Researcher: The target is a DUF4352 domain-containing protein from Peribacillus.

Target sequence: MSHTVIAENKKPIEFDEDSEQKPKELGTFKLGEKVNVVGHIITLTNVHYTKERNEFEETQPKEVLAFDIEYQNGTKEEQVVSPGDFEVYDSKGEKMELYALDTLTESVQAGKHVNGPAAFGVTGNAPYEIFYTDYTTGSKAKWIMEVK

Starting minibinder: MLRLPGLTLRLLKRRKLPKRRGNDSYLYKAELLEGEGIDPKNTKVLVRVKINDEGEADIFVEIYDYKKRIWYIYPYPGIYLQ

The two are predicted to dock like this:
């Protein structure tokens, strides 16, 4: 059985001269808060450092930042959710890199939900800014995370 | 060797992941050998494979673009290859 890894995408209209489809910054949200990003319903929780490491990498980050993603597919189509949809920046605005662990990567049918962790290798200090961007519209949400 | 539309990968290392909902799960480190519109020297690749109890596999190819410093699921974000 072959499987396409390609998420179906109805491209935004590619002209943007008068477009109502311009990306929107939806604001800054709290951990535990249910956030609706153009039908992607996201709750982030349980921000912490983990000692779990992936032996594939010869160079390891100083710390691995982990958090839990609760994702509800509020769109009318199957969606793929993954930590790659998120970006993490440290307190100085430096981008941190995704760290490959057993992290959430799932196909989610319309109206269904999943949860799982995300992990990023961090070399800078908290607080971290986390962004989720809807690839269709460019609309994004932000969280600010302290780690204690 | 893993061949997909527009993409040829060499699978290098495998890590068995915990089962989720009864599915066997694996994470592979991979190398891009050829990719339409993708420079092998500018990429890092991970492949996640989930196999259900009927033996059907879902395959997710995650590509890192070193210049843009983004991860995306192949194909390019926002593009369907049908």
């Amino acid at each position: 059985m072959s499987h396409t890894v390609i998420a179906e995408n109805k491209k935004p209209i590619e002209f943007d001269e008068d477009s109502e489809q311009k990306p929107k910054e939806l604001g800054t949200f709290k951990l535990g808060e249910k956030v609706n990003v153009v039908g992607h319903i996201i709750t982030l929780t349980n921000v912490h450092y983990t000692k779990e490491r992936n032996e594939f990498e010869e160079t390891q980050p100083k710390e691995v930042l982990a958090f839990d993603i609760e994702y509800q597919n509020g769109t009318k189509e199957e969606q793929v959710v993954s930590p790659g949809d998120f970006e993490v920046y440290d307190s100085k605005g430096e981008k941190m890199e995704l760290y490959a662990l057993d992290t959430l990567t799932e196909s989610v049918q319309a109206g269904k939900h999943v949860n799982g962790p995300a992990a990023f290798g961090v070399t800078g200090n908290a607080p971290y800014e986390i962004f989720y961007t809807d690839y269709t519209t460019g609309s994004k949400a932000k969280w600010i995370m302290e780690v204690k | 060797m893993l061949r997909l539309p527009g993409l040829t990968l060499r699978l290098l290392k495998r890590r068995k992941l915990p089962k989720r909902r009864g599915n066997d799960s694996y994470l592979y480190k991979a190398e891009l050998l050829e990719g339409e519109g993708i420079d092998p020297k500018n990429t890092k690749v991970l492949v996640r494979v989930k196999i259900n109890d009927e033996g059907e596999a879902d395959i997710f190819v995650e590509i890192y673009d070193y210049k843009k410093r983004i991860w995306y699921i192949y194909p390019y974000p926002g593009i369907y290859l049908q």

Modeller: All structures and outcomes here are computed predictions, not measurements.

Researcher: What does Y64A do to the binder?

Modeller: It is expected to reduce affinity sharply. Binder Y64, on strand 5, hydrogen-bonds to target E97, and with alanine the binder cannot be placed reliably. Both hydroxyl and ring are gone, so either could matter. The starting design remains the current lead.

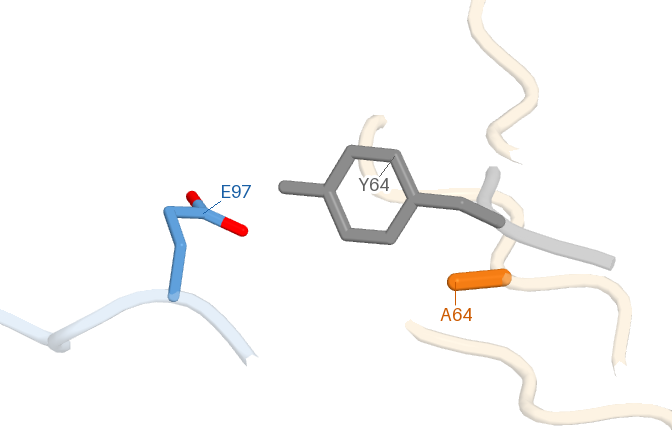
Y64A beside target E97, with the old side chain gray, the new one orange and target residues blue. In every panel, a dashed line is a polar contact in that particular model; the discussion ignores those that don't recur across predictions.

Researcher: And E62D, on the same strand?

Modeller: Predicted binding is greatly reduced. Binder E62 hydrogen-bonds to target T105, while the mutant has no dependable binding mode. Aspartate keeps the charge but is one carbon shorter, which suggests that reach matters.

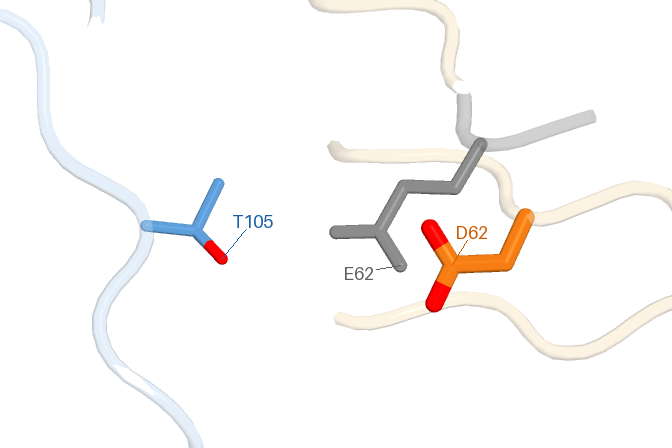
E62D beside target T105.

Researcher: How does R48M fare?

Modeller: It is predicted to be strongly deleterious. From strand 4, binder R48 hydrogen-bonds to target T103 and the backbone of target L101. Methionine's side chain cannot donate such bonds, though the mutant complex is too uncertain to establish the cause.

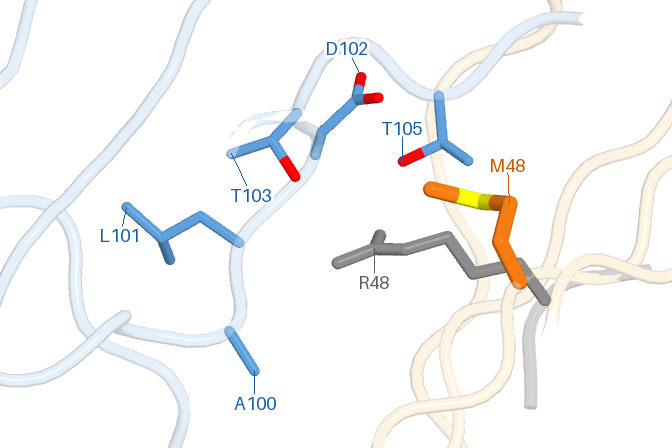
R48M among target A100, L101, D102, T103 and T105.

Researcher: What about W71I?

Modeller: Predicted affinity decreases steeply. Binder W71, on strand 6, rests against target L98, and no trustworthy arrangement emerges with isoleucine. A smaller, branched side chain probably cannot replace the broad indole surface.

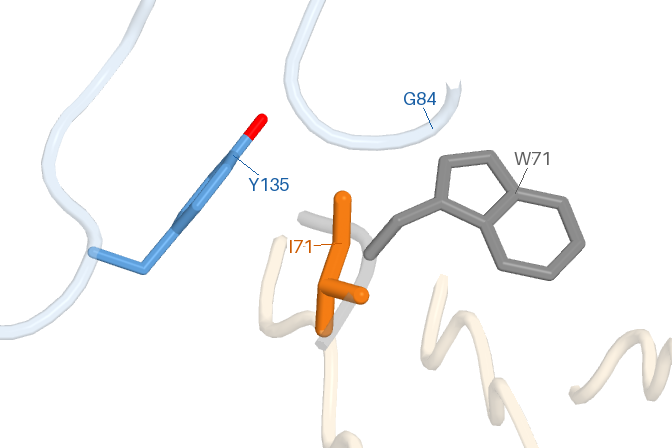
W71I with target G84 and Y135, the old binder laid onto the new pose.

Researcher: What happens with N23R?

Modeller: It is expected to enhance affinity greatly. Binder N23, in a loop, has no persistent partner, whereas arginine forms a salt bridge with target E106. The binder shifts, and its R21 also pairs with E106. A long, positive side chain seems well suited to reaching this acid. This mutant becomes the current lead.

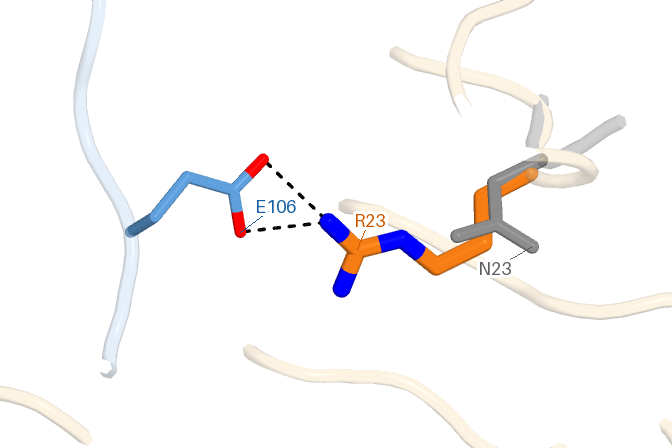
N23R with target E106, the old binder laid onto the new pose.

Researcher: And Y76L on top of that?

Modeller: That mutation is expected to hurt. Neither residue at this strand 6 position touches the target consistently. Yet the binder moves, its R15 losing target E52 and R53, and its R48 coming off target T105. Local contacts do not explain the movement. Tyrosine stays.

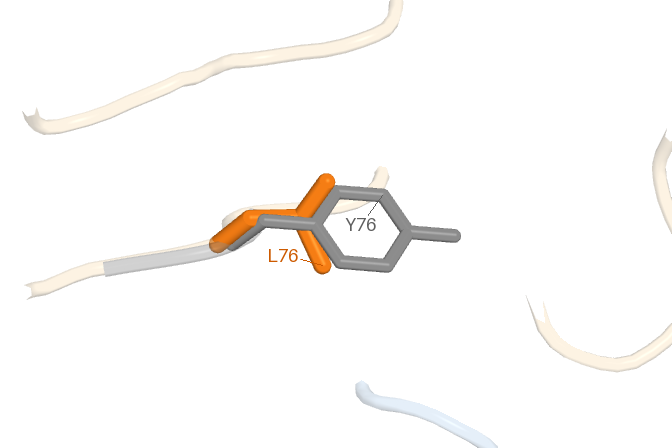
Y76L, the old binder laid onto the new pose, with no target residue near enough to draw.

Researcher: What does L46W do?

Modeller: Predicted binding is improved. On strand 4, binder L46 touches target A100; tryptophan keeps that contact and extends to target N54, F56 and E57. The binder resettles, losing packing between its L27 and target F56 and between its R48 and target T105, but the large ring apparently more than compensates. The current lead is now N23R+L46W.

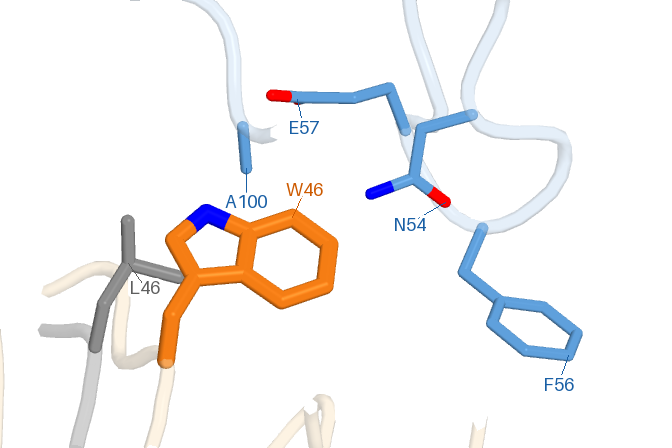
L46W with target N54, F56, E57 and A100.

Researcher: How does R48H compare with that lead?

Modeller: It is predicted to be neutral. Histidine gives up the hydrogen bonds to target L101 and T103 and lies against target T105. As the pose changes, binder K50 gains a hydrogen bond to T105, while binder R20 loses its salt bridge to target D102. Gains and losses may cancel, and the lead keeps arginine.

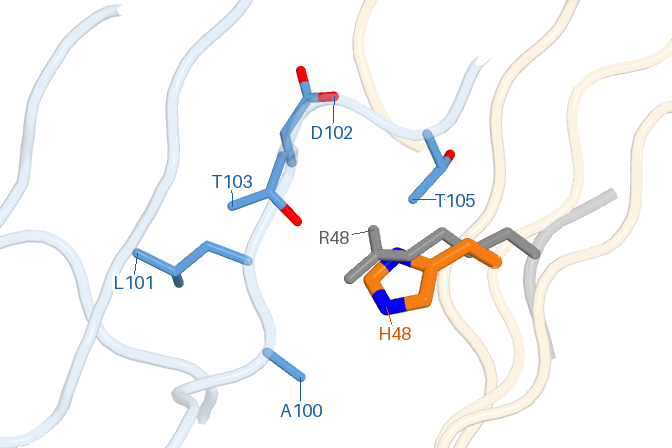
R48H among target A100, L101, D102, T103 and T105.

Researcher: What about K29Y, on strand 3?

Modeller: Predicted affinity decreases, so lysine stays. Binder K29 both leans on target F56 and hydrogen-bonds to its backbone. Tyrosine preserves only the packing, and binder Y64 also loses its bond to target E97. The lysine's amino group probably supplies something that packing cannot.

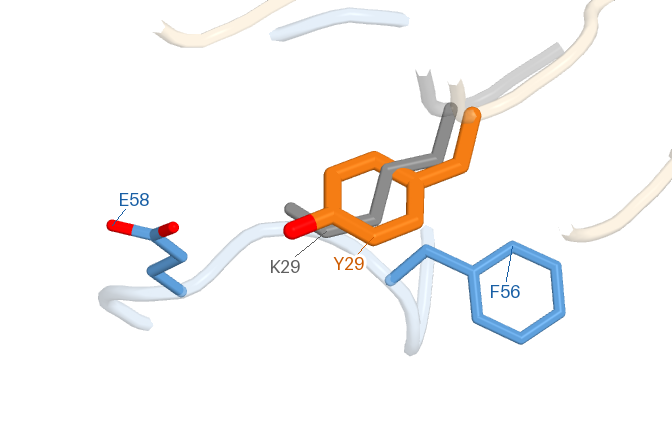
K29Y beside target F56 and E58.

Researcher: And R48Y?

Modeller: Predicted binding is essentially unchanged, and so the lead stands. Tyrosine retains the hydrogen bonds to target L101 and T103 and adds packing against T105, although binder E62 loses its bond there. Since histidine is tolerated without them, the bonds at position 48 look dispensable in this lead. Polar rings may suit the site better than methionine, but R48M was made in the starting design, which clouds the comparison.

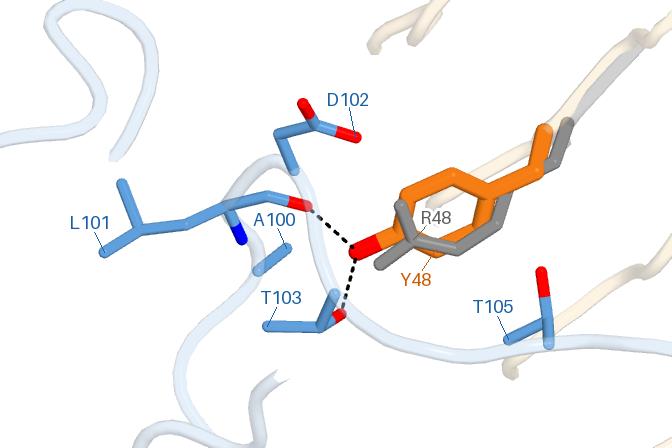
R48Y among target A100, L101, D102, T103 and T105.

Researcher: What is the effect of K13V?

Modeller: It is expected neither to help nor to hurt, and is not kept. Either side chain on strand 2 touches target F56, suggesting that this contact needs only a hydrocarbon surface. Binder R15 loses its salt bridge to target E52 at no evident cost.

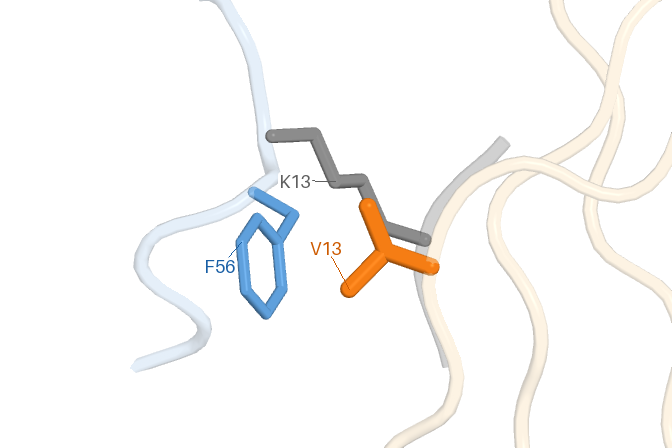
K13V beside target F56.

Researcher: How about F60Q?

Modeller: This mutation is expected to hurt badly. Binder F60, on strand 5, lies across target T105 and E106, while glutamine contacts only T105. Binder K50 also stops packing against E106. New hydrogen bonds from binder R69 and W71 apparently cannot make up the difference.

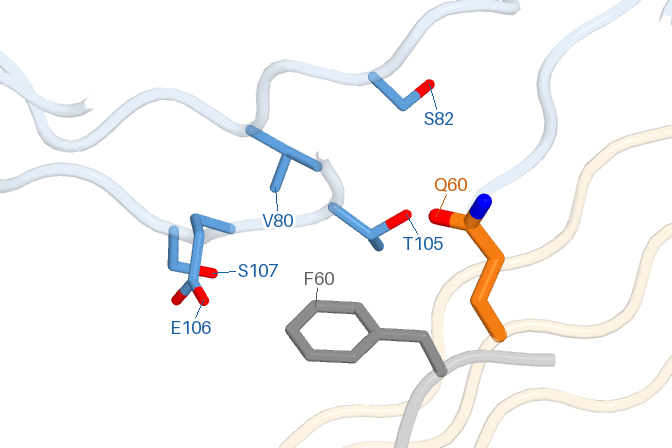
F60Q among target V80, S82, T105, E106 and S107.

Researcher: And F60L?

Modeller: Predicted binding is again greatly reduced. Leucine likewise keeps target T105 and loses E106, and binder E62 and Y64 lose their hydrogen bonds to the target. With both polar and aliphatic replacements falling short, the broad, flat ring is probably what counts. Phenylalanine stays.

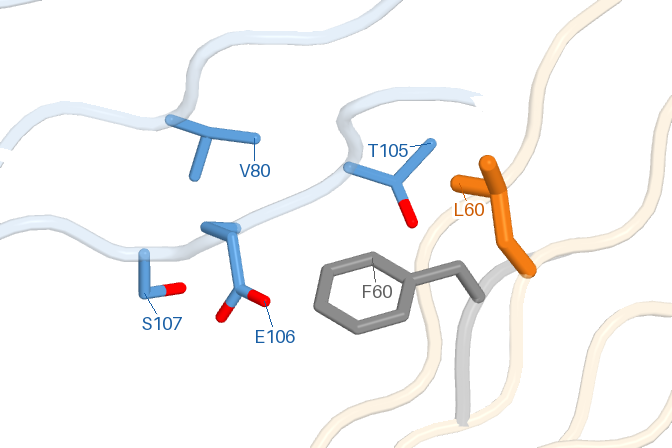
F60L among target V80, T105, E106 and S107.

Researcher: What does R21K do in the loop?

Modeller: Predicted affinity holds about level. In the current lead, binder R21 only grazes target V114 and N115, and lysine makes no lasting contact. There seems to be little to lose, and the mutation is not carried forward.

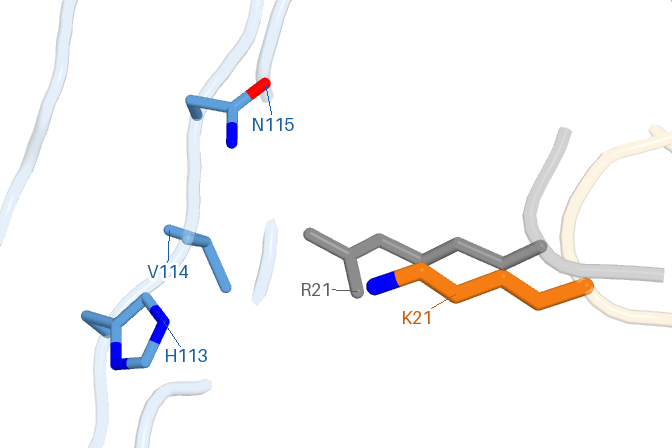
R21K near target H113, V114 and N115.

Researcher: And R15M, on strand 2?

Modeller: It is predicted to be neutral. Binder R15 forms a salt bridge with target E52, bonds to the backbone of target R53 and touches N54. Methionine drops the polar links but sits against target N54 and F56, perhaps an even trade. Binder Y64 also loses its bond to target E97, hinting that Y64A removes more than a hydrogen bond's worth. The lead is unchanged.

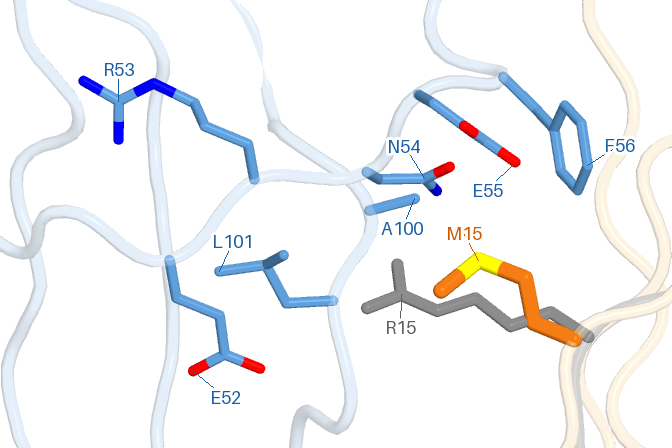
R15M with target E52 through F56, A100 and L101.

Researcher: What happens with I73M?

Modeller: It is predicted to be beneficial. Binder I73, on strand 6, merely brushes target E8, V80, S82 and T105. Methionine settles against V80, plausibly because its longer, flexible chain fits that nonpolar side chain better. Binder W71 gains a hydrogen bond to target E97, while binder E62 loses its bond to T105, so that bond alone may not explain E62D. The mutation joins the current lead.

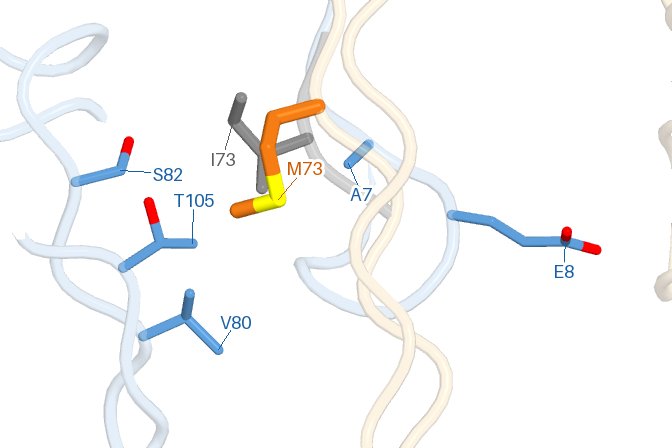
I73M among target A7, E8, V80, S82 and T105.

Researcher: How does K29D fare?

Modeller: It is expected to reduce affinity severely. In this lead, binder K29 has a salt bridge to target E58 as well as its packing and backbone bond with target F56. With aspartate, the binder's placement becomes uncertain. A short acid would probably forfeit those contacts and repel E58, so lysine stays.

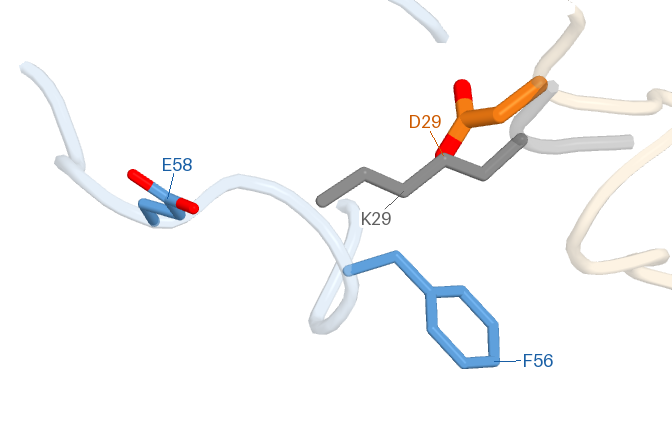
K29D beside target F56 and E58.

Researcher: Which design ranks highest overall?

Modeller: N23R+L46W+I73M, which has a confidently modelled interface and much better predicted binding than the start.

Its sequence is: MLRLPGLTLRLLKRRKLPKRRGRDSYLYKAELLEGEGIDPKNTKVWVRVKINDEGEADIFVEIYDYKKRIWYMYPYPGIYLQ

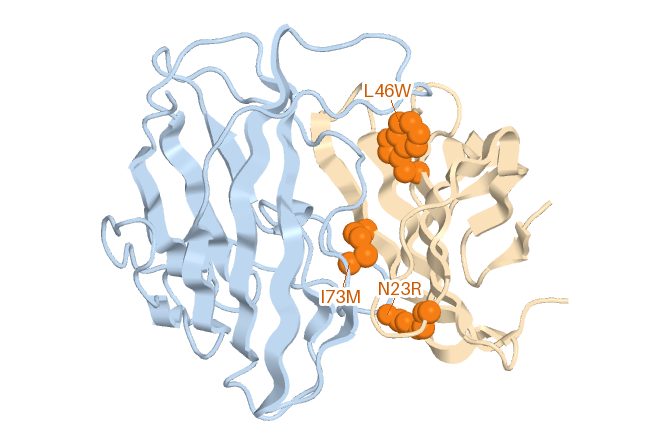
The whole final complex, target pale blue and binder pale orange, with side chains that differ from the start as orange spheres.

Researcher: What does this target want from a binder?

Modeller: The predictions favor positive side chains facing the target's acids: binder R21, R23 and K50 at E106, R20 at D102, K29 at E58, K44 at E57 and R69 at E97. Of these, R23 and K29 have the clearest support from the mutants.

They also favor large side chains for packing. Binder W46 covers target F56 and A100, binder F60 spans T105 and E106, binder W71 meets L98, and binder M73 reaches V80. Tyrosine is favored at binder position 64, opposite target E97, and glutamate over aspartate at 62.

Binder positions 13, 15 and 21 tolerate the replacements described, and 48 accepts histidine or tyrosine in the N23R+L46W background. The predictions argue against shrinking the binder's aromatics at 60, 64, 71 or even 76, against methionine at 48, and against replacing K29, especially with an acid.